The target is a TPM domain-containing protein from Pseudomonadota, possibly just one domain of it. The binding site is a largely hydrophobic surface along its N-terminal helix, plus a patch on a second helix.

Target sequence: MNMNRLIKHLWSHSRKVEKCFSKEDLAAITNAIRDSEAQHSGQICFAVEGALDTLALLKDLSPRDRAIEVFTNLRVWDTEHNNGVLIYILLADHAVEIIADRGIHSNADASAWDVICHEIESKFALNEYQAGILSGIEMVSQLLQSQFPGKSSSDNEIPDTPVLMN

Starting binder: SRRAFYRLFYRILRDNGFSEAEAEEAASQLLENPEAIGGEDVSMDEARRVALNLVKALKIWRGENN

Predicted starting complex, target first:
């Protein structure tokens, strides 16, 4: 059990996600995801969690493993072409994780996801939360355009609005 | 203030059955973690809630490890 991590998460539960993302920031993020869907048929989901609960912390749940849980719980896998992408933020750990579904080509792009995570992290280190996410969405959109060009013919399979978790 | 939060955490752990050494360790981790203290307006009521949740977590951890 990591005492420092436990304390960081307990303090973050006393703070709401809204302190990092204003209502205007969330609207801008929604619009960016929606606008990107005019250029690709993939699906982008953005979720931000302030902190893990106590049991997850005592089990030493990593941000990556939590992002996989969130991907599953939000049904990001539930798309016709398995082309959902989750951008997951765990604020208490300052962690950024990107989970891409099976239809998105593949191990050759693993470094591209890392580049995107580092871009978002660099902005978060400066408390530029909205700017970081907007940059991340643009970069993910460019990857999706290369593999799933053109507008989706289906209705929106995954909601464009940010998922705020506590 | 960092020292007020330290004294609050220490007192709460002591009142909840933790030794001086245990209370000092937990309260010291707060001082060594600038992110936990934050430069924002954290009220003493919020700090008390955090301290009580820390007590809960430590009791669960001990029960699972014993």
């Amino acid at each position: 059990m990591n005492m420092n991590r436990l304390i960081k998460h307990l303090w973050s539960h006393s703070r709401k996600v809204e302190k990092c993302f204003s209502k205007e920031d969330l609207a801008a993020i929604t619009n960016a995801i929606r606008d990107s869907e005019a250029q690709h048929s993939g699906q982008i989901c953005f979720a931000v969690e302030g902190a893990l609960d106590t049991l997850a912390l005592l089990k030493d749940l990593s941000p990556r493993d939590r992002a996989i849980e969130v991907f599953t719980n939000l049904r990001v896998w539930d798309t016709e072409h398995n082309n959902g992408v989750l951008i997951y933020i765990l604020l208490a750990d300052h962690a950024v994780e990107i989970i891409a579904d099976r239809g998105i080509h593949s191990n050759a792009d693993a470094s591209a996801w890392d580049v995107i995570c580092h871009e978002i992290e660099s902005k978060f280190a400066l408390n530029e939360y909205q700017a970081g996410i907007l940059s991340g969405i643009e970069m993910v959109s460019q990857l999706l355009q290369s593999q799933f060009p053109g507008k989706s013919s289906s209705d929106n399979e995954i909601p464009d609005t940010p998922v705020l978790m506590n | 203030s960092r020292r007020a939060f330290y004294r609050l955490f220490y007192r709460i752990l002591r009142d909840n059955g933790f030794s001086e050494a245990e209370a000092e360790e937990a309260a010291s981790q707060l001082l060594e973690n600038p992110e936990a203290i934050g430069g924002e307006d954290v009220s003493m009521d919020e700090a008390r809630r955090v301290a009580l949740n820390l007590v809960k977590a430590l009791k669960i951890w001990r029960g699972e490890n014993n």

All structures and binding effects here are computed, and none is measured.

The starting binder gathers F9, A36, V42, A47 and V50 around the target's W11. Its third helix runs along target L10 and L6 and ends with I60 and W61 against target L58, while its second helix places Q29 by target M3 and N4. Mutations always refer to the binder. Each mutant is built on and compared with the best design so far, the incumbent.

The first mutant is A57Y with E64F, both in helix 3. A57 rests on target L6, and E64 grazes target L55. What the pair does to predicted binding is reduce it. Y57 reaches target M1, L6, L10, T54, L57 and L58, and F64 meets target L58, but the binder's L58 loses target M3. The aromatic bulk may shift the helix, so more contact need not mean a better fit.

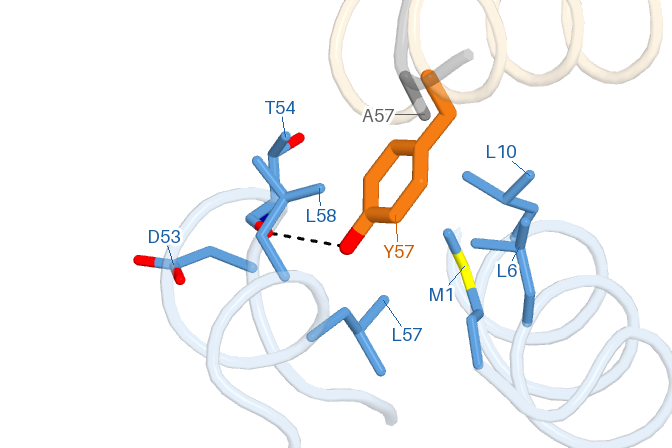
A57Y, with the old side chain gray, the new one orange, and target M1, L6, L10, T54, L57 and L58 blue. Each close-up shows one of several predicted models, with close polar atoms joined by dashes; some don't hold up in repeat predictions, and the text doesn't count them.

Next come L30W and V50W. L30, in helix 2, brushes target I7 and W11, while V50, in helix 3, sits against target L10 and W11. As modeled, the pair appears to impair binding severely. No reliable pose emerges, so there are no new contacts to read, but two indole rings plausibly overfill the space.

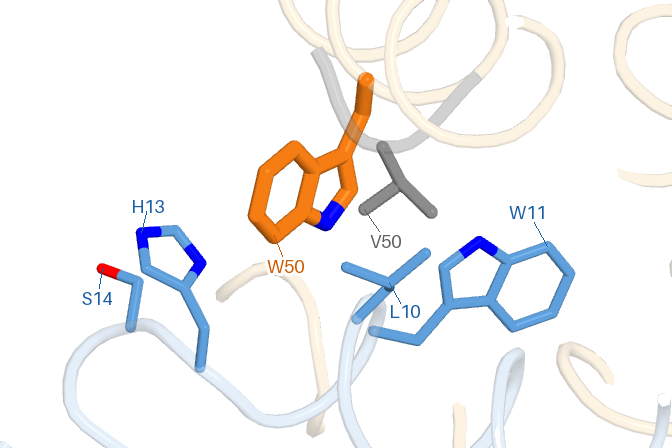
V50W beside target L10, W11, H13 and S14.

E40S with I60R changes a loop glutamate with no regular partner and an isoleucine lying on target L58. If these mutations are made, the binder is expected to bind worse. R60 still reaches that leucine, but in helix 2, N33, E35 and A36 lose contacts with target K8, H94 and W11 respectively, despite new packing by binder Q29 and I37. A charged group may suit the leucine patch poorly, though E40S could contribute.

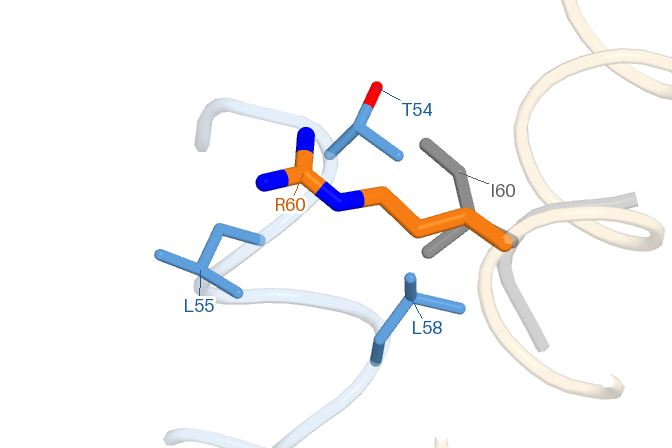
I60R near target T54, L55 and L58.

L30S and V50S put serines where leucine skims target I7 and W11 and valine presses on target L10 and W11. Predicted binding under this pair is greatly impaired, and the binder cannot be placed with confidence. Small polar side chains probably leave those nonpolar target residues poorly covered.

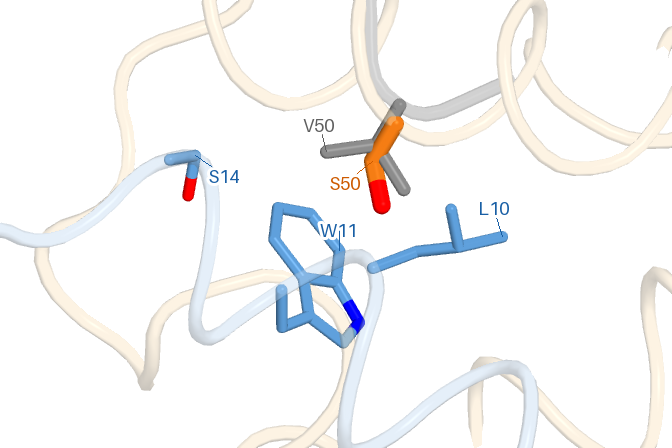
V50S laid onto the earlier design's pose, with target L10, W11 and S14.

L8H with Q29L alters a helix 1 leucine without lasting target contact and the glutamine that touches target M3 and hydrogen-bonds to N4. This mutant is predicted to bind more weakly than the incumbent. Its pose is uncertain, so contacts cannot explain the drop or assign it to either mutation.

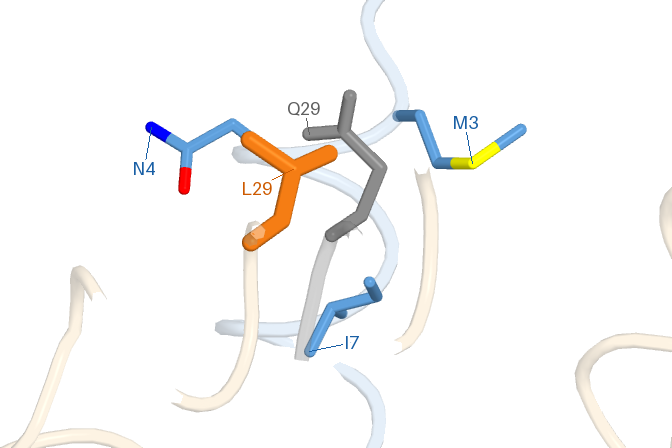
Q29L beside target M3, N4 and I7.

I60L and E64F sit near the end of helix 3, where I60 contacts target L58 and E64 just reaches target L55. When you put them into the binder, computed affinity holds about level. L60 keeps the old contact and F64 covers both target leucines. Extra hydrophobic surface at this edge seems to buy little, and the starting design remains the incumbent.

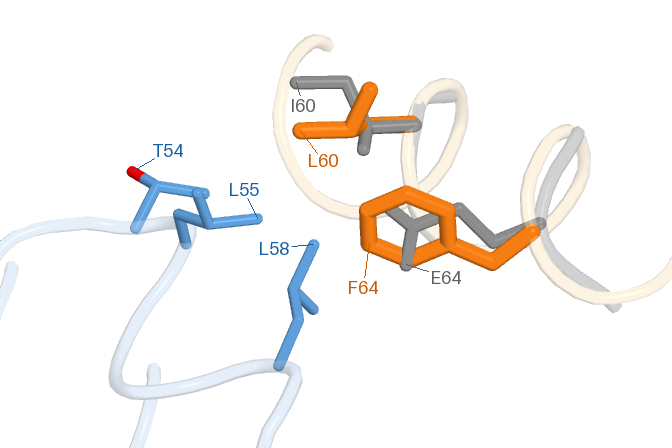
I60L and E64F with target T54, L55 and L58.

V42E with V50M replaces a loop valine on target W11 and the helix 3 valine on target L10 and W11. The modeled effect is a sharp reduction in binding, with no dependable pose. Glutamate brings charge to a nonpolar contact, and methionine is longer and more flexible than valine. Either could disturb the packing around the tryptophan.

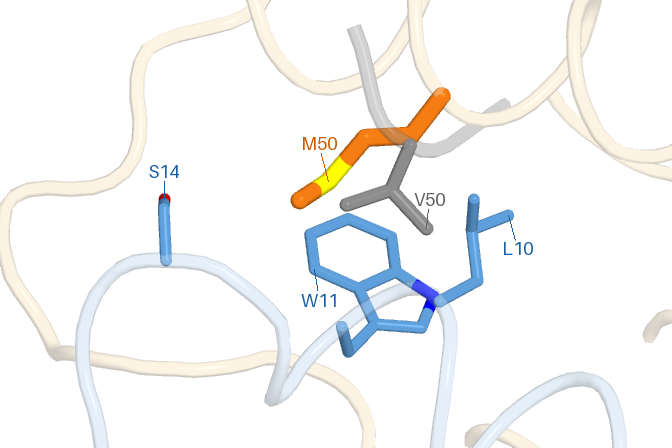
V50M next to target L10, W11 and S14.

E40D with V50E shortens the unpartnered loop glutamate and swaps the valine facing target L10 and W11 for an acid. This combination appears in the model to impair binding badly, and its placement is unresolved. The likeliest cost is burying a carboxylate against hydrophobic side chains, although the loop change is not excluded.

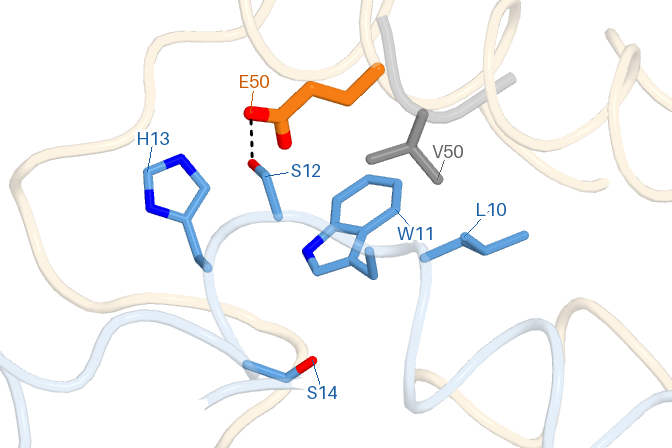
V50E with target L10, W11, S12, H13 and S14.

E40Q with A47K changes that same loop residue and a helix 3 alanine tucked against target W11. If you make both, the binder is predicted to bind far worse. No trustworthy complex results, but a long, charged lysine probably cannot fit where a methyl group meets the ring.

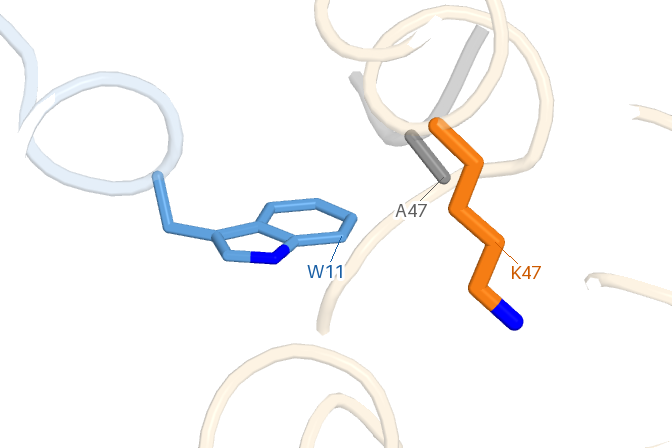
A47K beside target W11.

Q29I with N53D replaces the glutamine that contacts target M3 and hydrogen-bonds to N4, along with a helix 3 asparagine that grazes target L10. Predicted binding under these mutations is improved, and this mutant becomes the incumbent. I29 lies across target M3, N4 and I7, and D53 settles on target L10. Binder I37 gains packing on target W11 and E40 forms a salt bridge with target K19, while binder E35 and A36 let go of target H94 and W11. Broader nonpolar contact may outweigh the lost hydrogen bonds, but neither mutation is tested alone.

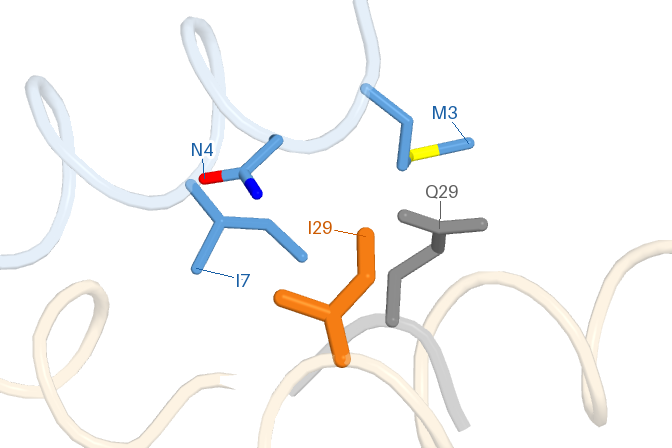
Q29I with target M3, N4 and I7.

On that background, L8H with E40D changes the leucine that has no steady target partner and the glutamate now paired with target K19. The mutant is expected to show weaker binding than the incumbent. Neither new residue holds a target contact. Binder F9, I37 and V42 come off target W11, although A36 and E46 pick it up. Aspartate may be too short for the salt bridge, and L8H, now in two weaker mutants, may unsettle the binder's fold.

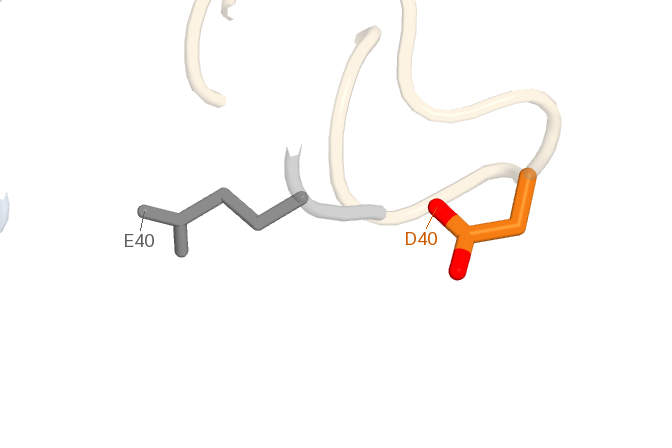
E40D, with the old binder laid onto the new pose and no target residue near enough to draw.

F9A with L58V trims a helix 1 phenylalanine on target W11 and a helix 3 leucine on target M1 and M3. When you put these in, computed affinity falls steeply, and no pose is convincing. The smaller side chains may leave gaps at both ends of the site or within the binder's own core.

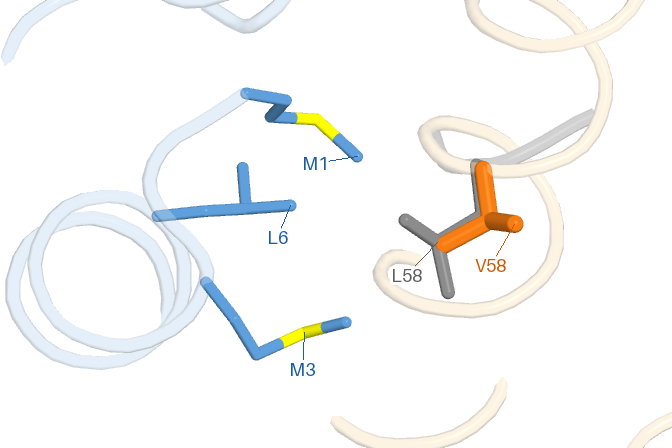
L58V near target M1, M3 and L6.

E25L and I37M are both in helix 2. E25 only skims target M3, whereas I37 lies against target W11 and makes a backbone hydrogen bond to it. What this mutant does to predicted binding is lower it. L25 remains marginal, and M37 hardly reaches the tryptophan. Losing isoleucine's hold there is the most apparent explanation.

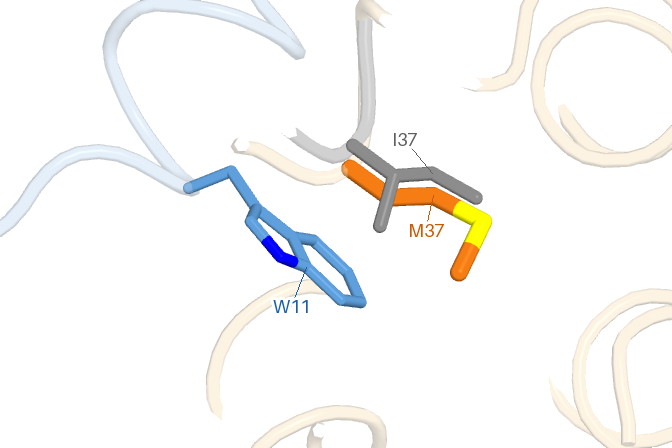
I37M beside target W11.

Another mutant pairs E25L, at the fringe of target M3, with I60M, at the contact with target L58. Modeled together, they appear to impair binding heavily. Without a reliable pose, the contacts do not explain why such modest changes cost so much.

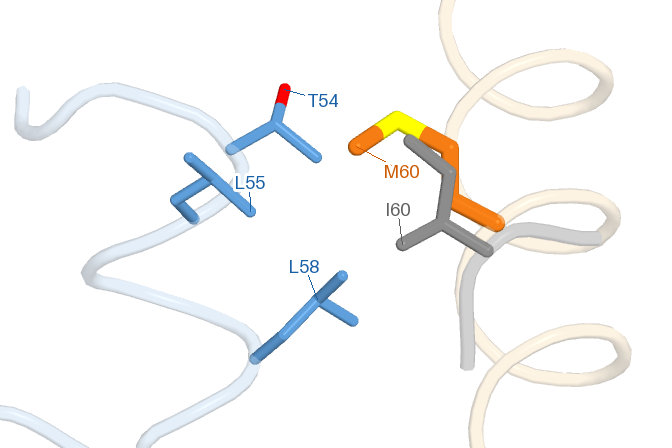
I60M with target T54, L55 and L58.

E24R with P34M changes two helix 2 residues, neither in steady contact with the target. If both are made, the binder is predicted to bind far better, so both carry forward. M34 now packs against target W11, while R24 has no regular partner. Binder L30 and N33 engage target I7, and L30 adds a backbone hydrogen bond to target W11. In exchange, binder F5 and A47 lose their packing on that tryptophan, and E40 loses its salt bridge. Replacing proline may relax the helix while supplying a side chain for the ring, though R24 could help indirectly.

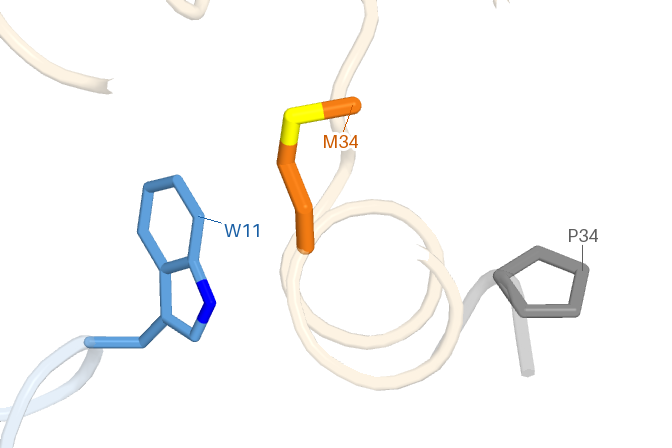
P34M and target W11, with the old binder laid onto the new pose.

I29L with K59L changes the isoleucine on target M3, N4 and I7 and a helix 3 lysine with no stable target contact. Predicted binding under this pair is essentially preserved, and the incumbent stays. L29 meets the same residues and L59 remains unengaged. Position 29 seems to accept either aliphatic shape, which casts further suspicion on L8H in its earlier pairing with Q29L.

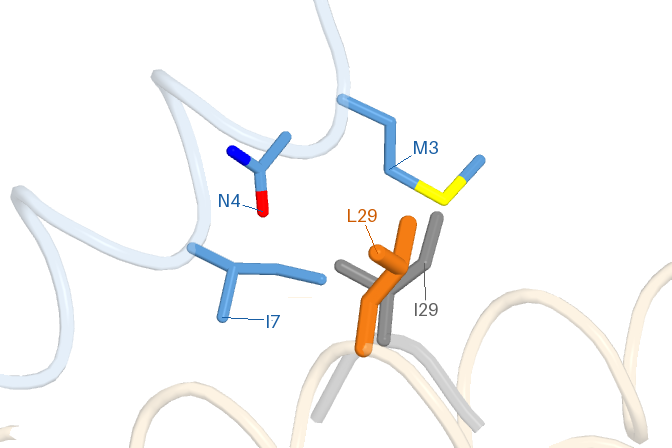
I29L beside target M3, N4 and I7.

A26D with L58I alters a helix 2 alanine that brushes target M3 and I7 and the leucine resting on target M3. The mutant is expected to bind on par with the incumbent and is not adopted. D26 contacts target M3, and I58 reaches both M1 and M3, but binder I29 loses its contact with M3. The gains and the loss may simply cancel.

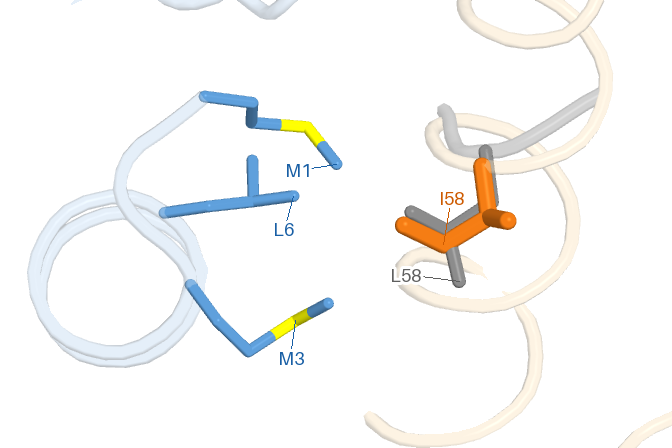
L58I with target M1, M3 and L6.

I29H with A47T replaces the isoleucine spanning target M3, N4 and I7 and an alanine now only grazing target W11. When you introduce them, modeled affinity falls. H29 keeps target M3 and I7 but not N4. T47 presses on target W11, yet binder F9 loses that ring, L30 loses its backbone hydrogen bond to it, and D41 loses a salt bridge with target R15. Threonine may crowd the tryptophan, and histidine may be a poorer match for a mostly nonpolar patch.

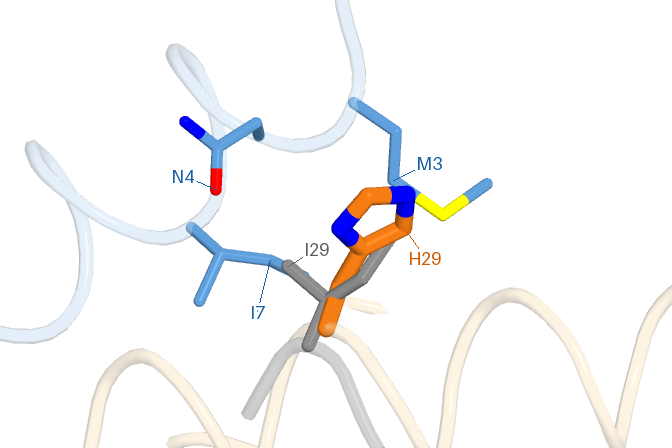
I29H near target M3, N4 and I7.

The best design overall carries E24R, Q29I, P34M and N53D. It has a confidently modeled interface and is predicted to bind far better than the start.

Final sequence: SRRAFYRLFYRILRDNGFSEAEAREAASILLENMEAIGGEDVSMDEARRVALDLVKALKIWRGENN

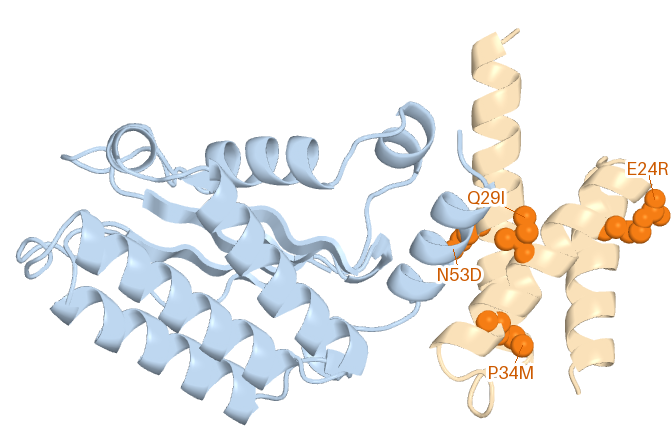
The whole final complex, with the target pale blue, the binder pale orange, and the E24R, Q29I, P34M and N53D side chains as orange spheres.

What the predictions favor above all is a snug hydrophobic enclosure for target W11, built from binder F9, M34, I37, V42 and V50, with a backbone hydrogen bond from L30. They also favor isoleucine or leucine at binder position 29, against target M3, N4 and I7. Along helix 3, binder D53, L54, A57 and L58 cover target L10, I7, L6 and M3, while I60 and W61 cover target L58. At the rim, the binder's acidic D41 and E46 pair with target R15.

Because the mutations come in pairs, rules for single positions are inferences. The predictions favor keeping valine at binder position 50, where every mutant, whether larger, polar or charged, fares far worse. They favor a small residue at 47 and 57, isoleucine at 37, leucine or isoleucine at 58 and 60, and retaining leucine at 8. They argue against trimming the nonpolar anchors, adding bulk just to collect contacts, and pushing charge into the pocket around target W11.